# Shaping a nanobody against a heptose phosphatase

The starting design is a 121-residue nanobody, modelled against a patch of loops and helices on D,D-heptose 1,7-bisphosphate phosphatase from Alphaproteobacteria.

Target: MKSPRHTERRYSAPVPESPSSQPPRPALFLDRDGVLNEDHGYVSRWEDFRWIPGAREAVAAFNRAGWLVIVVTNQSGVGRGFYTEDAVRVLHARMAEDLATVGAHIDAFYYAPQHPEAPVDAYRHPDPPLRKPNPGMILQALADWPIDRDASLLIGDKPSDLEAALRAGIKGVLFEGGDLRQFLADEALLPT

Starting design: QVQLQESGGGLVQAGGSLRLSCTTSGFTSGTYKMSWFRQAPGEEREFVGAISTSSTSGDYADSVKGRFTISRDNAKNTFYLQMNSLKTEDTAVYYCARDETDDFDNSPMVWGQGTQVTVSS

Predicted complex (target, then binder):
Amino acid sequence: MKSPRHTERRYSAPVPESPSSQPPRPALFLDRDGVLNEDHGYVSRWEDFRWIPGAREAVAAFNRAGWLVIVVTNQSGVGRGFYTEDAVRVLHARMAEDLATVGAHIDAFYYAPQHPEAPVDAYRHPDPPLRKPNPGMILQALADWPIDRDASLLIGDKPSDLEAALRAGIKGVLFEGGDLRQFLADEALLPT
Amino acid sequence: QVQLQESGGGLVQAGGSLRLSCTTSGFTSGTYKMSWFRQAPGEEREFVGAISTSSTSGDYADSVKGRFTISRDNAKNTFYLQMNSLKTEDTAVYYCARDETDDFDNSPMVWGQGTQVTVSS
């Protein structure tokens, strides 16, 4: 019931309208750092952000196929005190704006700001339910959106992403770098 | 081994300005972030702001936005916290901190010893 350590605070946007009133759709769950953008460590500002090649095109392809596209990202830089939640939200807004220029969109962003070693109490938790490999962000999205779990897919670049997917009952696939759209095509994972 | 040393604290009147320094020694290669925190007596530690070695802009807590600016001098391995329009509630020990390595979630934090800032009315 209560997943976050401090009240039922949500780290996601946008807030979906009544998802239980719609037929289930498959969802593509995407890690952010190392899947959508190049990971230089604590990427928090648009000036440091670079799309992984093929990332926007992959999102567009799943949009056209009627999939929900949902980001689930550990953002321990907030908990560790290297940037703010506002910086995360601003960066995600800039990603959404840039995707729109190619006719693409992300339906929701979920992030996990807590860390076991957070310097301030508000973000300190020995085993944060939302932080991958725990499945909390995925489970929250499954509750928020009319998602067909069995038809859904998670793409991550770390074992913790695959473990979070496994714990949530979702197929997980490891992306090892290169062009994301080409990777999905090569693995026969692009929707037809 | 990374070590951090803060300096530049002192007594200042409300409305005044002060510049803190954080000098790093030891390992300094690569991209990393440097953070400022503060703690007043009997209070919990509070995030103040952070900046990356690769960025010209920092991220700041709402309580200090527009009044505090972080900058760096890479040649001196030094980061600065420029504090303007100081208020009595800015009175605290100020600490700088960073990750010890670039092994992201697995890296320990390294802390300076702190420097006292006292803002009198």

Numbering runs sequentially along each chain, with no antibody scheme. Every structure and outcome here is computed, not measured.

All three binding loops (CDRs) gather around target F82. In CDR1, K33 also lies against target Y42. In CDR2, D59 forms a salt bridge with target R45, while D99 and D105 in CDR3 pair with target R80 and R131, respectively. Framework residues F37 and W111 rest on target P119.

Mutations are always in the nanobody, and each design is compared with the working design, the best so far.

## R98→Y

R98 in CDR3 only grazes target F82. What happens when tyrosine replaces it?

Result: Predicted binding is greatly reduced, and no reliable pose emerges. So faint a contact cannot explain this; the arginine may instead support the shape of CDR3.

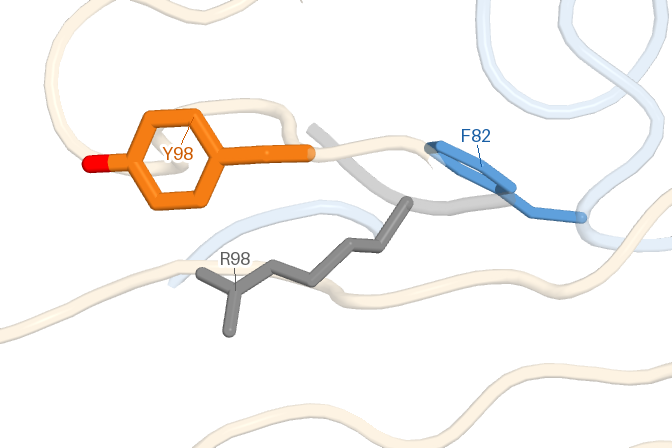
R98→Y beside target F82, with the old side chain gray, the new one orange and the target blue. Here and below, any dashes link polar atoms that lie close in one sampled model; the description keeps to bonds found in a majority of the models.

## S54→I/D99→L

S54 in CDR2 brushes target D48. D99 in CDR3 lies against target Y42 and F82, hydrogen-bonds to Y42 and pairs with R80. How do hydrophobic replacements fare?

Result: Computed binding goes up sharply, and this becomes the working design. L99 gives up the polar bonds but stays against the aromatic rings, while I54 skims target H40. Binder F47 gains contact with target F82, and binder S55 shifts its hydrogen bond from target E47 to D48. Leucine may suit this aromatic patch because burying a charge is costly, though neither mutation is tested alone.

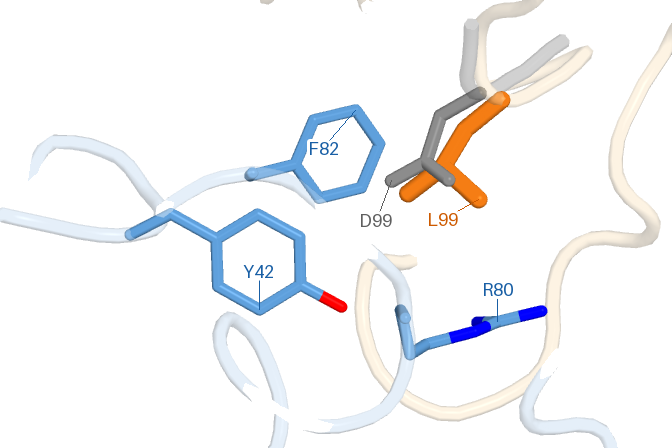
D99→L with target Y42, R80 and F82.

## M109→Q

M109 in CDR3 leans on target F82. What does a polar side chain of similar length do here?

Result: The modelled interaction gets weaker, so methionine stays. Q109 hydrogen-bonds to the backbone of target R80 but leaves F82, suggesting that the nonpolar contact is worth more.

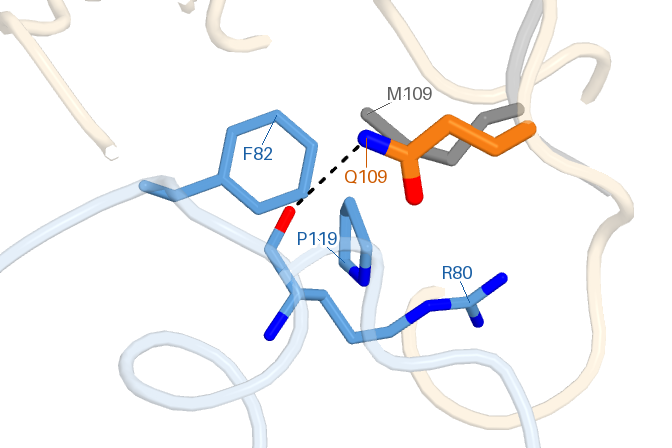
M109→Q with target R80, F82 and P119.

## S57→I/L99→D

S57 in CDR2 has only a light contact with target R45, and L99 sits against target Y42 and F82. What follows if isoleucine arrives and aspartate returns?

Result: The pair is predicted to impair binding and is dropped. I57 settles against target R45, D99 recovers its hydrogen bond and salt bridge, and binder F104 and M109 reach target H40 and R80, respectively. Added contacts need not help. This fits a preference for leucine at 99, although I57 could share the blame.

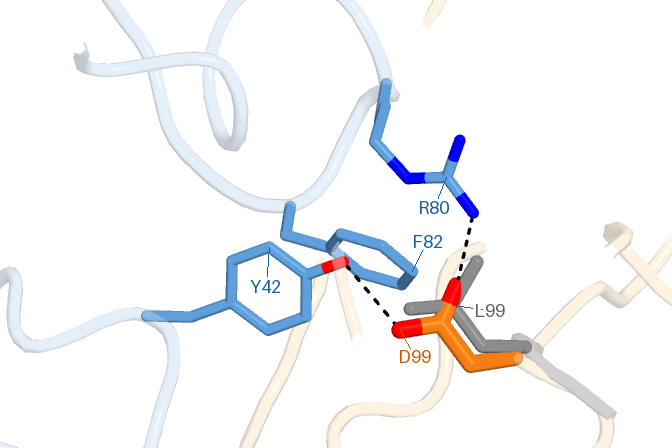
L99→D with target Y42, R80 and F82.

## Y32→N

Y32 in CDR1 makes no lasting contact with the target. Does a change to asparagine matter?

Result: Predicted binding is essentially unchanged, and the mutation is not kept. N32 also makes no stable contact, which probably explains the indifference. Elsewhere, binder S57 gains contact with target R45, and binder S55 loses its bond to target D48.

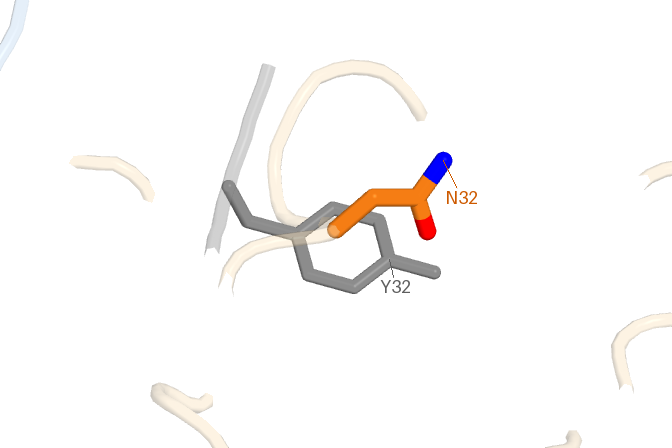
Y32→N, with no target residue near enough to draw.

## F104→G

F104 in CDR3 rests against target G41 and Y42, with backbone hydrogen bonds to target Y42 and R80. What comes of removing its side chain?

Result: Predicted binding is improved, and G104 joins the working design. Of those contacts it keeps only the bond to R80. However, binder D105 now hydrogen-bonds to target Y42, binder I54 settles on target H40, and binder K65 pairs with target D86. Losing the ring, or gaining flexibility, may let the wider interface seat better.

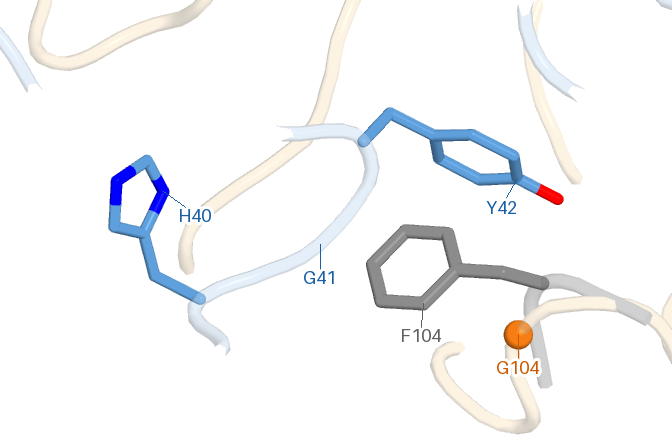
F104→G with target H40, G41 and Y42.

## D59→W

D59 in CDR2 hydrogen-bonds to target S44, forms a salt bridge with target R45, and lies against R45 and Y83. How does tryptophan do in its place?

Result: Computed binding goes down steeply, and the nanobody cannot be placed with confidence. Tryptophan cannot make the salt bridge, and its bulk probably adds to the problem.

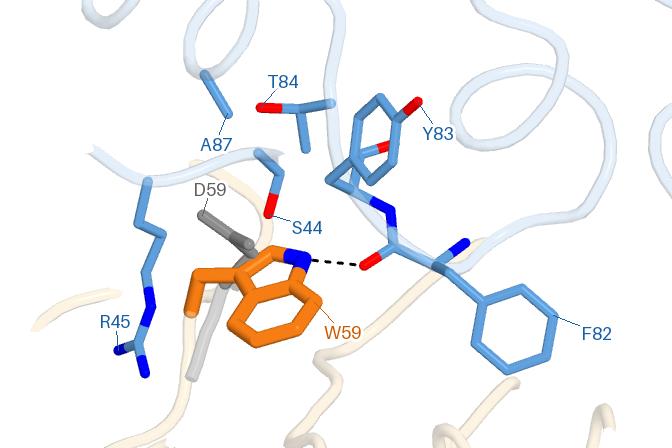
D59→W among target S44, R45, F82 and Y83.

## T31→N/K33→F

In CDR1, T31 just reaches target H40. K33 lies along target Y42 and F82, hydrogen-bonding to target S44 and the Y42 backbone. What do asparagine and phenylalanine change?

Result: The modelled interaction stays about as strong, and neither mutation is carried forward. N31 grazes target H40 and G41, while F33 loses the hydrogen bonds and meets target Y42, F82 and Y83. The framework gains contacts at target P119 and V120, but binder S35 and F47 lose some on the aromatic patch. Gains and losses may cancel.

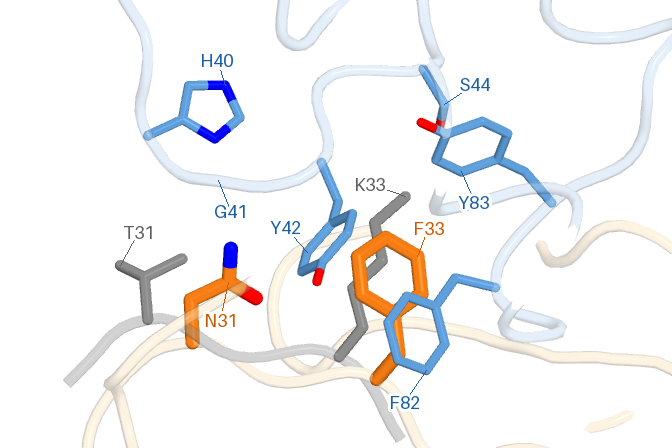
T31→N/K33→F with target H40, G41, Y42, S44, F82 and Y83.

## D59→I

Binder D59 holds target S44 and R45 through its carboxylate. What about isoleucine, nonpolar but much smaller than tryptophan?

Result: This design is expected to be a far weaker binder. I59 touches target R45, Y83 and A87, without the hydrogen bond or salt bridge. Binder S57 gains a bond to target R45, but binder K33 and T56 lose bonds to target S44 and E47. Nonpolar contact apparently cannot replace this polar network.

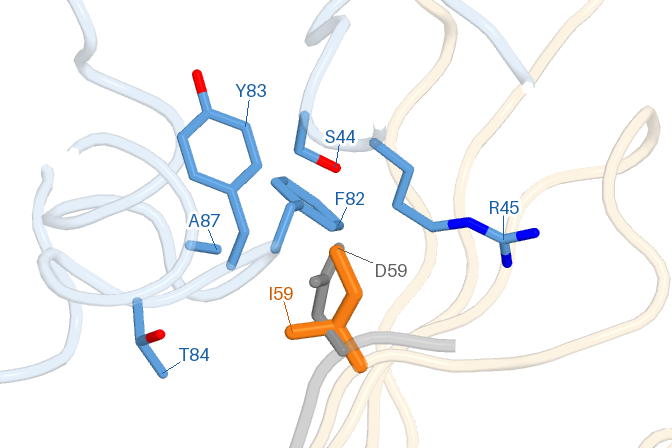
D59→I among target S44, R45, Y83 and A87.

## D105→R

D105 in CDR3 forms salt bridges with target R80 and R131, hydrogen bonds with target Y42 and S76, and a backbone bond with target H115. What does reversing its charge do?

Result: The modelled interaction gets much weaker. R105 trades that network for a backbone bond to target R80 and a place against the positively charged target K158. Lost bonds and charge repulsion are the likely causes.

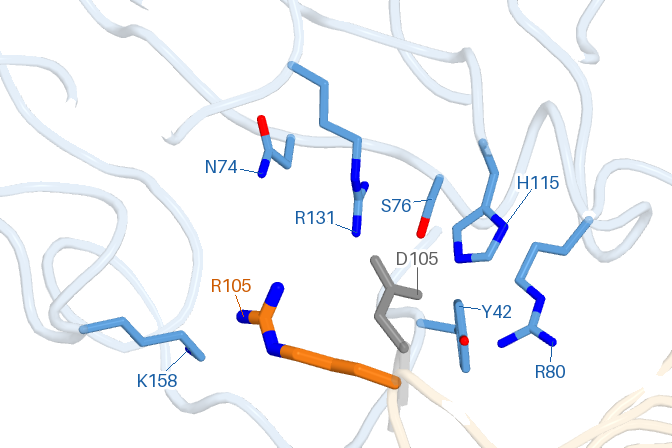
D105→R among target Y42, S76, R80, H115, R131 and K158.

## D59→Y

Binder D59 bonds to target S44 and R45 beside the ring of Y83. How does tyrosine, with both a ring and a hydroxyl, compare?

Result: Predicted binding is severely reduced, with no dependable pose to inspect. Presumably a large, neutral side chain cannot reproduce the compact pairing with target R45.

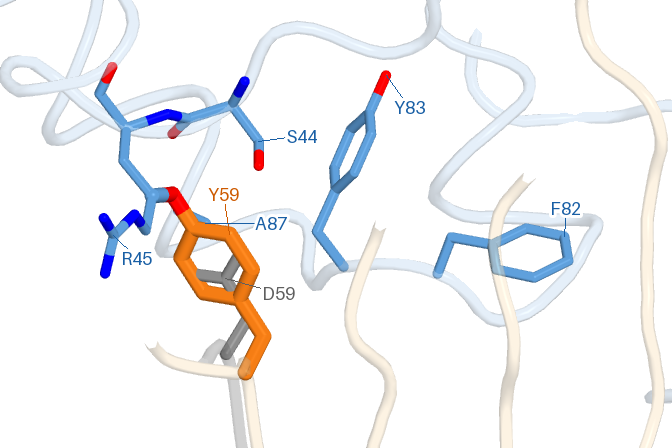
D59→Y among target S44, R45, F82 and Y83.

## D59→E

Glutamate keeps the carboxylate that binder D59 presents to target S44 and R45, one carbon farther out. Does the length matter?

Result: Computed binding goes down, though less than with the other replacements, and D59 stays. E59 still bonds to target S44 and touches R45 and Y83, but the salt bridge is gone. Binder T56 also loses its bonds to target E47, and binder I54 its contact with target H40. The site seems to need the charge precisely placed.

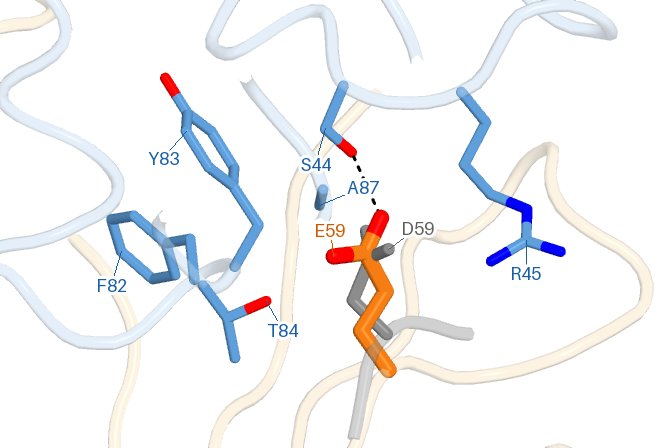
D59→E among target S44, R45, Y83 and T84.

## S55→F

S55 in CDR2 hydrogen-bonds to target D48. What is the effect of a phenylalanine here?

Result: The mutation is predicted to impair binding greatly. F55 lies against target R45 and D48 without that bond. Some contacts form elsewhere, but binder K33, S35 and F47 lose theirs with target S44, F82 and Y83, respectively. A bulky ring on this charged surface may shift the whole nanobody.

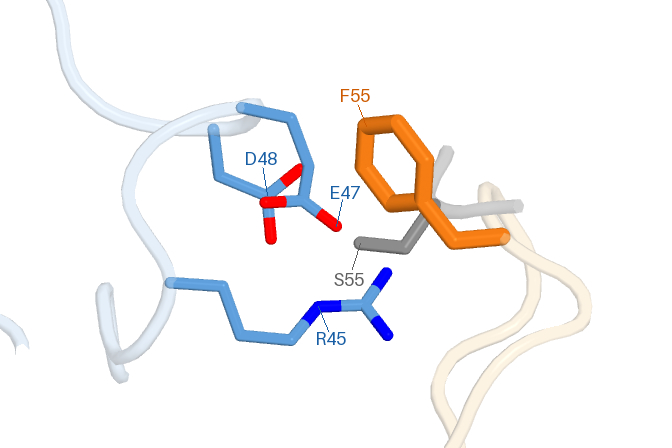
S55→F with target R45, E47 and D48.

## S52→R/S107→W

S52 in CDR2 lightly contacts target D48, and S107 in CDR3 makes a backbone hydrogen bond to target R80. What happens when both grow large?

Result: Computed binding goes down heavily, and no convincing pose is found. Crowding at either site is plausible, but the effects cannot be separated. Both serines stay.

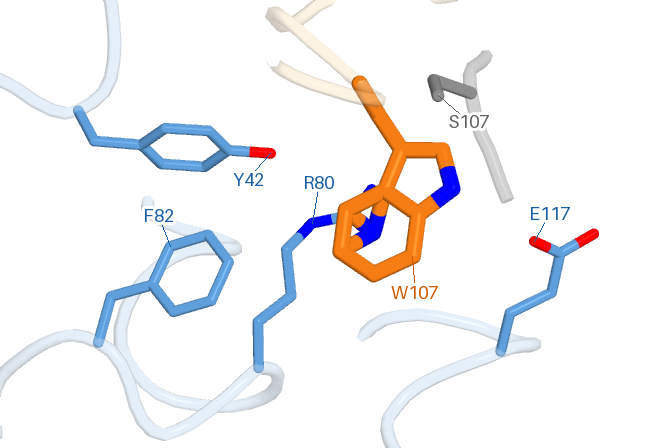
S107→W with target Y42, R80, F82 and E117.

## G58→E/D105→Y

G58 in CDR2 makes a backbone hydrogen bond to target R45, while binder D105 engages target Y42, S76, R80, H115 and R131. What if CDR2 gains an acid and CDR3 swaps one for tyrosine?

Result: A much weaker binder is expected, and its placement is uncertain. Losing the D105 salt bridges could be enough, in line with D105→R, but E58 may also contribute.

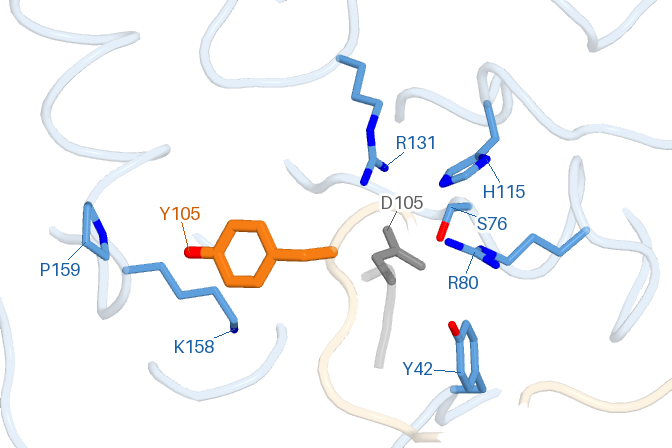
D105→Y among target Y42, S76, R80, H115, R131 and K158.

## S54→I/D99→L/F104→G

These mutations make up the best design overall. Its predicted binding is greatly improved over the start, and its interface is modelled with confidence.

Final design: QVQLQESGGGLVQAGGSLRLSCTTSGFTSGTYKMSWFRQAPGEEREFVGAISTISTSGDYADSVKGRFTISRDNAKNTFYLQMNSLKTEDTAVYYCARLETDDGDNSPMVWGQGTQVTVSS

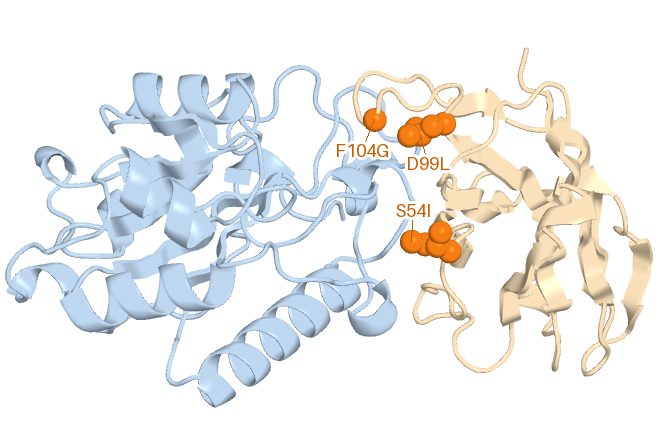
The final complex, with the target pale blue, the nanobody pale orange and the mutated side chains as orange spheres.

## What does this target want from a binder?

The predictions favor nonpolar cover for target Y42 and F82. Binder L99 contacts both, with M109, F47 and A50 around F82, while binder F37 and W111 cover target P119. Binder position 33 appears to accept lysine or phenylalanine, the latter seen only alongside N31.

Around this patch, they favor aspartates facing the target's arginines. Binder D59 pairs with target R45, where even glutamate falls short, and binder D105 with target R80 and R131. They also favor glycine over phenylalanine at binder position 104, and a small hydrogen-bonding residue at 55. Binder I54 rests on target H40, though its own contribution is unresolved.

The predictions argue against replacing either aspartate, bringing positive charge to binder position 105, making 109 polar or adding bulk at 55. They also advise care with binder R98: a residue that hardly meets the target can still matter to predicted binding.